Side-chain swaps in a nanobody against the protein Q9FT69

The target, from UniProt entry Q9FT69: LSTWVAHKDCLVLAATGSGKSLCFQIPALLTGKVVVVISPLISLMHDQCLKLSRHKVSACFLGSGQLDNCIEEKAMQGMYQIIYVCPETVVRLIKPLQKLAKTHGIALFAIDEAHCVSKWGHDFRPHYRKLSVLRENFCASNLEFLEYDVPIMALTATATVNVQEDILESLHLSKET

The starting nanobody: QLQLVETGGGLVKPGGSLRLSCVVSGFTFSSYNMAWVRQAPGKELEWVSNINPSGGKIYYRDSVKGRFTISTDNAKNTLYLQMSSLKPEDTAVYYCARWSKDMTKTQFDYWGQGTQVTVSS

Structure prediction before any mutation:
């Protein structure tokens, strides 16, 4: 599913360690727009920010584990290319993120560990089911300044067909034909 | 002249304890968030723990929670990591790191040289 170039949603199935994170990091670098990554764990976000810092990519994480009181404001002002957030935090930040999309552009929302949305999976997390709000709040019909809906990229290493279908349905992702 | 110097590493048996220290100079220690980061041979850097200046906000990586304790002594400009119930998988070089106030460029702007911790029979 290589559809983000066409401004469409996609589901990425890639093994852990196969470079899955490049799928959302490259769009940030190529477009100069912000990429927002939803992740379920503080340690994952921390480790990813450490890795990107060594490669001189400006990235931050928001939510539990963050000690810098000013970083959320700076992130919403467009100071980071990649913003990692936990599911609860992104829901709270919808309005600031709409402003960020207007002022600096958001290239995509990446939902990492997307299998967490599915009750059929082994790692269900209820807050992930609330992420359908991203489609609703970042579509061109609701935001006059958008030419296209902001693409949503769902990523997971392990998903059965049932879990894949649940991801697409629960997150309101557009299907590709 | 900004320096972060880690000490306290060594060889310890599984189940043992070590206390790492990081003595800092050249900046106002009490105004910066601090962290411990480790790297096992052939592995990526792993965040271990962080602490704010007052000690009121402390976070741990899940695999060390309950076994490691981060703390500071502002009078001595020293960051500590008390490690107990050590396991072979804790074997790594442990770095003291300062959180950047300008995180648009990097998350941690200054690092110590690291201290080796080896957990082995």
């Amino acid at each position: 599913l290589s559809t983000w170039v066409a401004h469409k949603d996609c589901l990425v199935l890639a093994a852990t360690g196969s470079g899955k994170s490049l799928c959302f990091q490259i769009p940030a670098l190529l477009t100069g727009k912000v990429v927002v990554v939803i992740s379920p764990l503080i340690s994952l976000m921390h480790d990813q920010c450490l890795k990107l810092s060594r490669h001189k990519v400006s990235a931050c994480f928001l939510g539990s584990g963050q000690l810098d009181n000013c970083i959320e404001e700076k992130a919403m002002q467009g100071m980071y290319q990649i913003i990692y957030v936990c599911p609860e935090t992104v829901v709270r930040l919808i309005k600031p993120l709409q402003k960020l999309a207007k002022t600096h552009g958001i290239a995509l929302f990446a939902i990492d560990e997307a299998h967490c949305v599915s009750k059929w999976g082994h790692d269900f997390r209820p807050h992930y089911r609330k992420l359908s709000v991203l489609r609703e709040n970042f579509c061109a019909s609701n935001l006059e300044f958008l030419e296209y809906d902001v693409p949503i990229m769902a990523l997971t290493a392990t998903a059965t067909v049932n879990v894949q279908e649940d991801i697409l349905e629960s997150l309101h992702l557009s299907k590709e034909t | 002249q900004l320096q972060l110097v880690e000490t306290g590493g060594g060889l310890v048996k599984p189940g043992g304890s070590l206390r790492l220290s990081c003595v800092v100079s050249g900046f106002t220690f009490s105004s910066y968030n601090m962290a411990w980061v480790r790297q096992a041979p052939g592995k990526e850097l792993e965040w271990v723990s962080n602490i704010n200046p007052s000690g009121g906000k402390i976070y741990y990586r899940d695999s060390v929670k309950g076994r490691f304790t981060i703390s500071t002594d502002n009078a001595k400009n020293t960051l500590y990591l008390q490690m107990s119930s050590l396991k072979p998988e804790d074997t790594a070089v442990y770095y003291c790191a300062r959180w950047s106030k300008d995180m648009t460029k990097t998350q941690f702007d200054y690092w110590g040289q690291g201290t080796q911790v080896t957990v082995s029979s």

The site included a helical stretch of the target bearing His46, Cys49, Leu50 and Ser53, a strand with Cys60 and Phe61, and a loop from Ser64 to Asn69, with Ile71 and Tyr80 nearby. Residues are numbered sequentially along each chain, without an antibody scheme. Every structure and every effect on binding here was computed, and none was measured. Each candidate was made from the running best, initially the starting nanobody.

The Asn33→Thr and Asn50→Tyr candidate, modelled with the target, seemed a weaker binder and was dropped. Asn33 in CDR1 and Asn50 in CDR2 had both rested against target Leu67, and Asn50 had hydrogen-bonded to target His46 and the Gly65 backbone. No reliable pose emerged, so the new contacts were unknown.

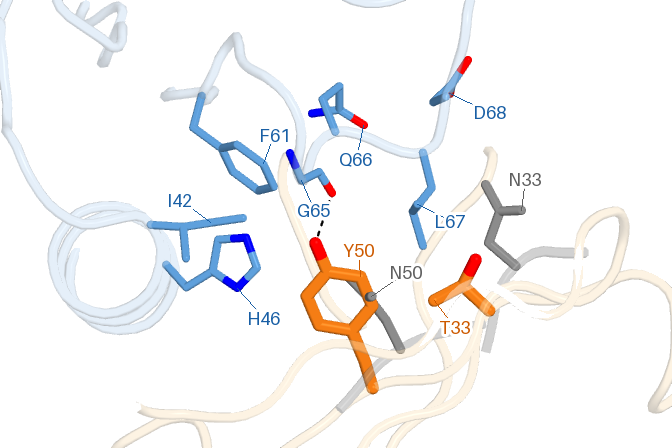
Asn33→Thr and Asn50→Tyr, with old side chains gray, new ones orange, and target residues including His46, Gly65 and Leu67 blue. Here and below, any dashes link polar atoms that lie close in one sampled model; the text goes by what most predictions agree on, which may be fewer bonds.

Met103→Leu with Phe108→Ile, both in CDR3, rendered the binder less potent in the prediction, and the start remained the running best. Met103 had touched target Asp68 and Ile71, and Phe108 target Leu50. Shorter, branched side chains may have reached these partners poorly, but the complex was too uncertain to tell.

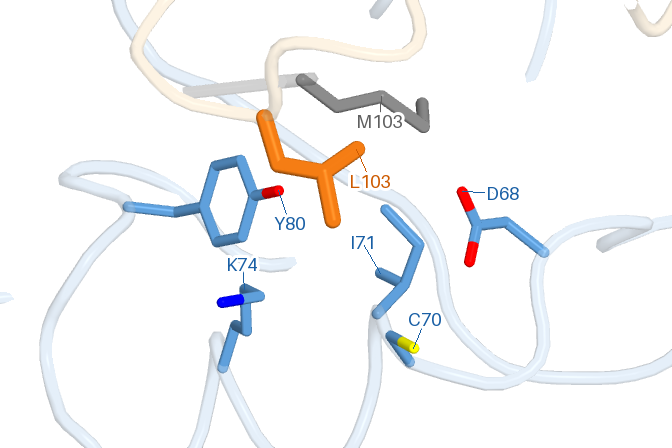
Met103→Leu near target Asp68, Ile71 and Tyr80.

The complex carrying Trp99→His and Met103→Tyr was predicted to bind about as tightly as the running best, and neither swap was kept. Trp99 in CDR3 had contacted target His46, Phe61, Gln66 and Leu67, whereas histidine only grazed Leu67. Tyr103 lay against target Cys60, Ile71 and Tyr80, so a gain there may have offset a loss at 99.

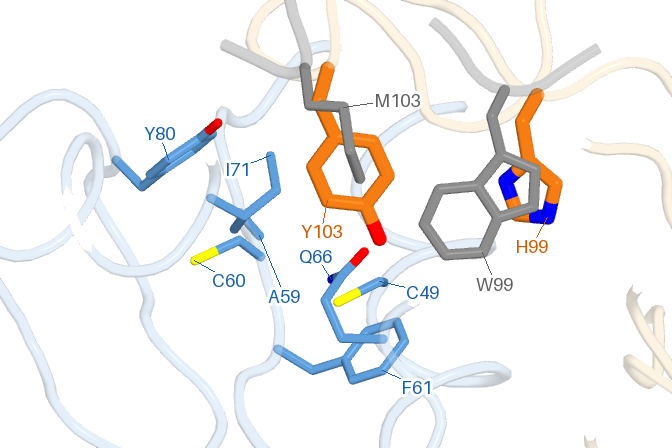
Trp99→His and Met103→Tyr with target Cys60, Phe61, Ile71 and Tyr80.

Our model estimated that Lys57→Arg with Met103→Trp boosted binding, and this became the running best. In CDR2, Arg57 kept lysine's contact with target Leu67 and added a hydrogen bond to the target's Gln66 backbone. Trp103 spread across target Cys60, Phe61, Ile71 and Tyr80, a largely hydrophobic patch that plausibly suited a broad indole ring. Neither swap was tried alone, so the credit could not be divided.

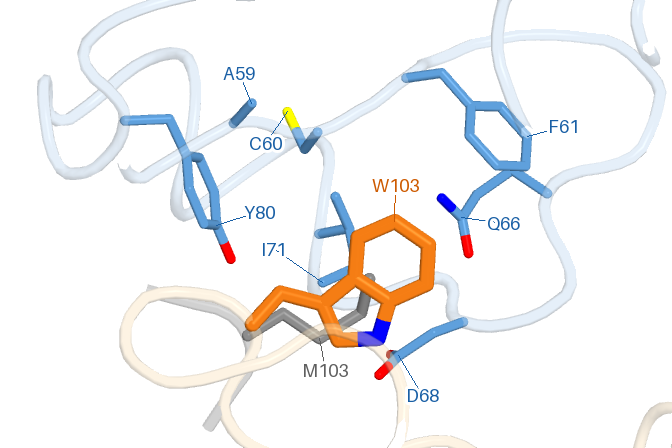
Met103→Trp among target Cys60, Phe61, Ile71 and Tyr80.

After Trp99→Phe, the binder was expected to hold the target about as tightly as the running best, which stayed in place. Trp99 by then lay along target Gln66, Leu67 and Asp68, while phenylalanine met target His46 instead, apparently an even trade.

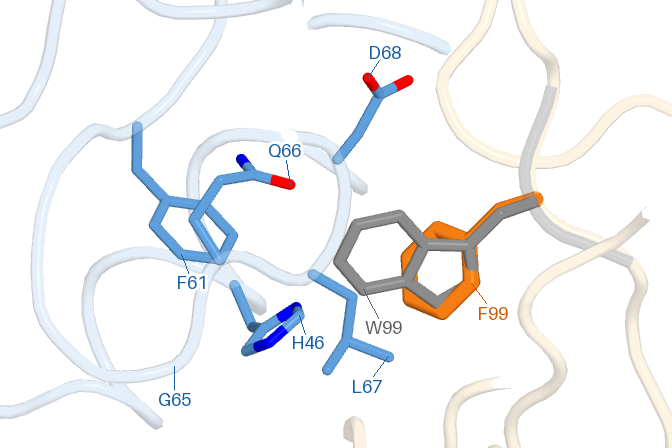
Trp99→Phe with target His46, Gln66, Leu67 and Asp68.

The Gln107→Leu candidate was predicted to show binding on par with the running best and was not kept. Gln107 in CDR3 had hydrogen-bonded to target His46 and the Leu50 backbone. Leucine gave up those bonds but still touched target Cys49 and Leu50, and its own backbone still bonded to target Ser53. This suggested that the polar tip was dispensable.

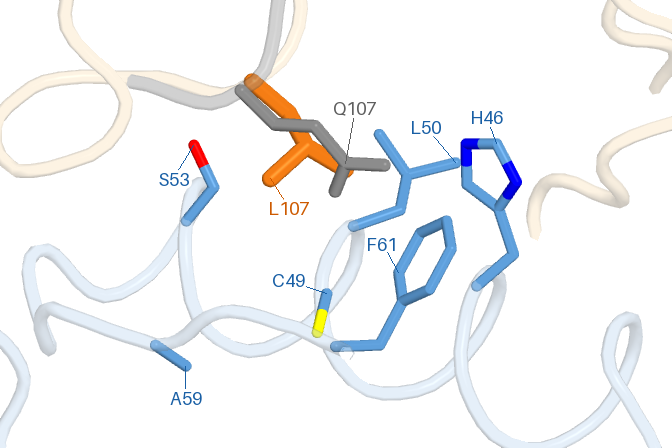
Gln107→Leu beside target His46, Cys49, Leu50 and Ser53.

Modelled in the complex, the Trp99→Tyr candidate appeared a stronger binder and became the running best. Tyrosine left the target's Gln66, Leu67 and Asp68 and hydrogen-bonded to its His46, while binder Trp47 and Gln107 lost their bonds to that histidine. Since phenylalanine had made no difference, the hydroxyl was the likely source of the gain.

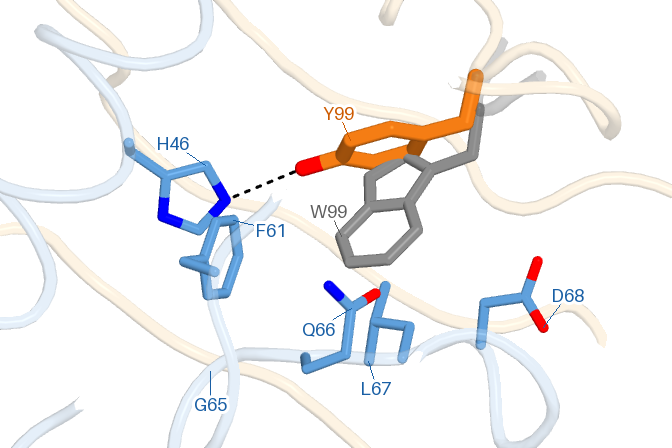
Trp99→Tyr with target His46, Gln66, Leu67 and Asp68.

Asn50→Tyr, now alone, rendered the modelled binder far less potent and was discarded. Like asparagine, tyrosine bonded to the target's Gly65 backbone and touched its Leu67, and it also pressed against target His46. Elsewhere, binder Arg57 lost a recently formed hydrogen bond to target Asn69. The bulky ring may have shifted the fit, though the contacts did not explain so large a drop.

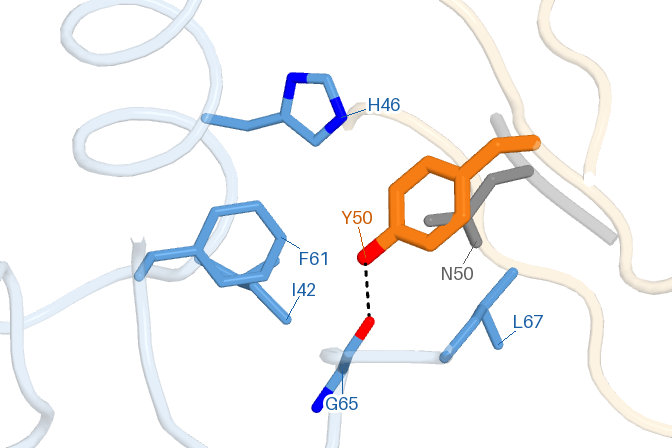
Asn50→Tyr beside target His46, Gly65 and Leu67.

The Gln107→Gly complex was computed to bind far less tightly than the running best, so glutamine stayed. Its contacts with target Cys49, Leu50 and Ser53 vanished with glycine, and binder Trp103 slid away from target Cys60 and Phe61. Removing the side chain probably left a gap and made CDR3 more flexible.

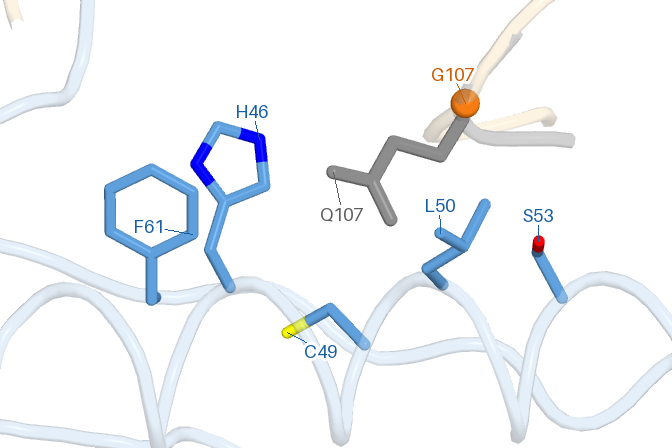
Gln107→Gly beside target Cys49, Leu50 and Ser53.

Our model estimated that Asn50→Glu sharply diminished binding, and it was set aside. The binder could not be placed with confidence. A longer, charged side chain may have been ill suited to asparagine's place between target Leu67 and the Gly65 backbone, as a carboxylate is costly to bury and cannot donate a hydrogen bond.

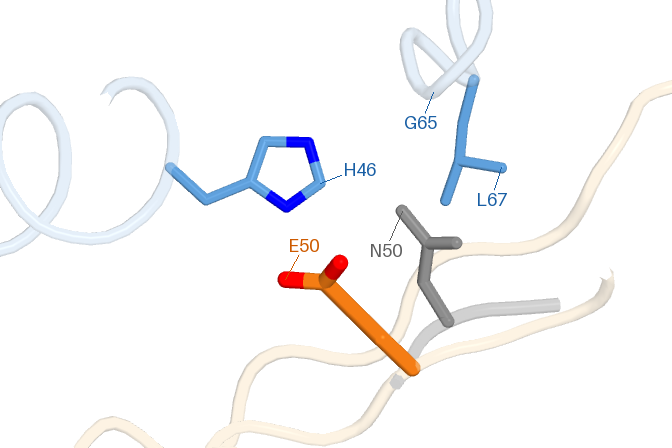
Asn50→Glu with target His46, Gly65 and Leu67.

After Gln107→Met, the binder was predicted to hold on more tightly, and it became the running best. Glutamine had touched target Cys49 and bonded to the Leu50 backbone. Methionine nestled among target His46, Cys49, Leu50 and Phe61 and kept the backbone bond to target Ser53, while binder Tyr99 and Phe108 gained packing against the histidine. Its flexible, nonpolar chain seemed to fill this pocket well. Leucine, tried with Trp99 still present, had not reached target Phe61.

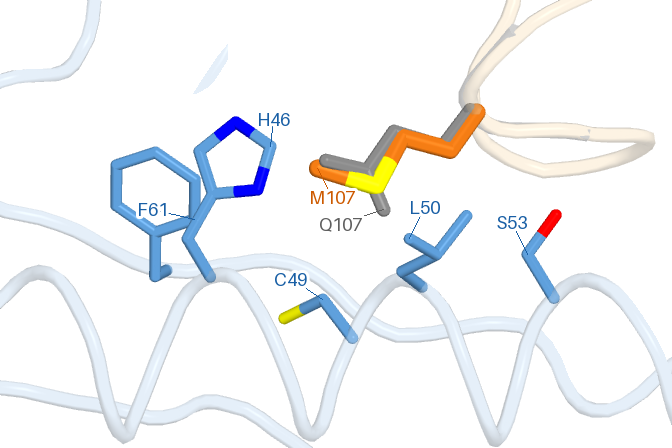
Gln107→Met among target His46, Cys49, Leu50 and Phe61.

The Tyr99→Leu and Met107→Phe candidate was expected to show much weaker binding than the running best and was dropped. Leu99 lost tyrosine's hydrogen bond to target His46 and found no lasting partner, whereas Phe107 kept all of methionine's partners. That pointed toward position 99, although a cost from the rigid ring at 107 could not be excluded.

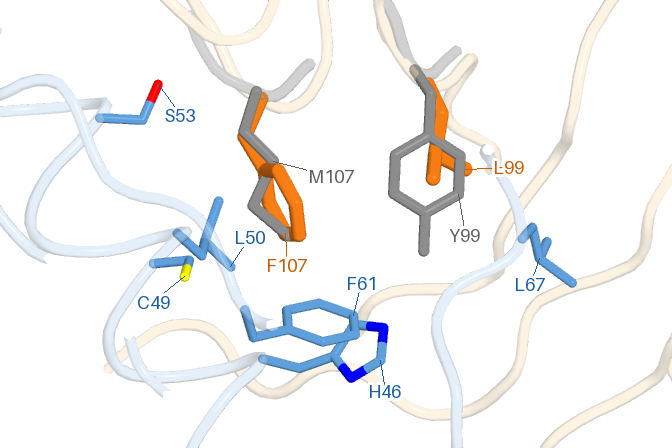
Tyr99→Leu and Met107→Phe with target His46, Cys49, Leu50 and Phe61.

The Asn50→Tyr and Phe108→Ile candidate, modelled with the target, seemed a far weaker binder and was not kept. Tyr50 retained asparagine's contacts and added target His46 and Phe61. Ile108 kept target Leu50 and gained Ser53, but lost phenylalanine's contact with target His46. Tyr50 had already fared badly alone, so isoleucine's share was unclear.

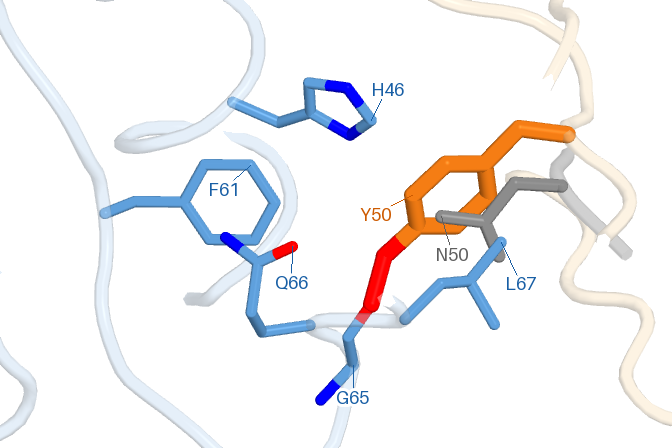
Asn50→Tyr near target His46, Phe61, Gly65 and Leu67.

Asn50→Gln left the binder less potent in the prediction, and asparagine stayed. Glutamine preserved the contacts with target Gly65 and Leu67 and added a hydrogen bond to target His46. However, binder Tyr99 lost its packing against that histidine, and binder Met107 lost target Phe61. Even one extra methylene apparently disturbed the neighbours.

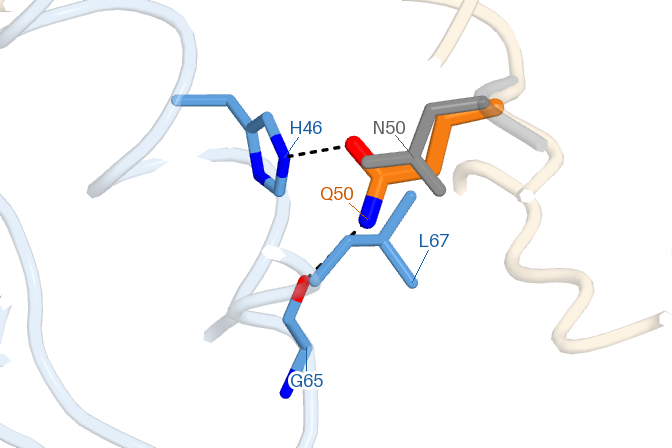
Asn50→Gln with target His46, Gly65 and Leu67.

The best design overall carried Lys57→Arg, Trp99→Tyr, Met103→Trp and Gln107→Met. It was predicted to bind far better than the start, and its interface was modelled with confidence.

Its sequence: QLQLVETGGGLVKPGGSLRLSCVVSGFTFSSYNMAWVRQAPGKELEWVSNINPSGGRIYYRDSVKGRFTISTDNAKNTLYLQMSSLKPEDTAVYYCARYSKDWTKTMFDYWGQGTQVTVSS

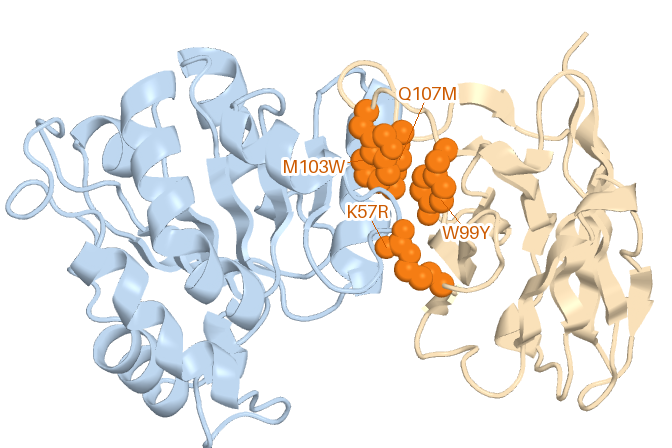
The final complex, with the target pale blue, the binder pale orange and the side chains that differ from the start as orange spheres.

Against this target, the predictions favored a CDR3 with Tyr99 hydrogen-bonded to target His46 and a long, nonpolar Met107 among target His46, Cys49, Leu50 and Phe61. They also favored, as a pair, a broad aromatic Trp103 on the target's hydrophobic patch and Arg57 bonding to the target loop around Leu67. At binder position 50, the small amide of asparagine outranked every replacement tried. Binder Phe108 and framework Leu45 and Trp111 covered target Leu50, and framework Arg61 formed a salt bridge with target Asp47, though the framework was never varied. The predictions disfavored longer side chains at 50, especially aromatic or acidic ones, and glycine at 107. Thr33, Leu99, Leu103, Phe107 and Ile108 appeared in the binder only in losing pairs, so the case against each was less certain.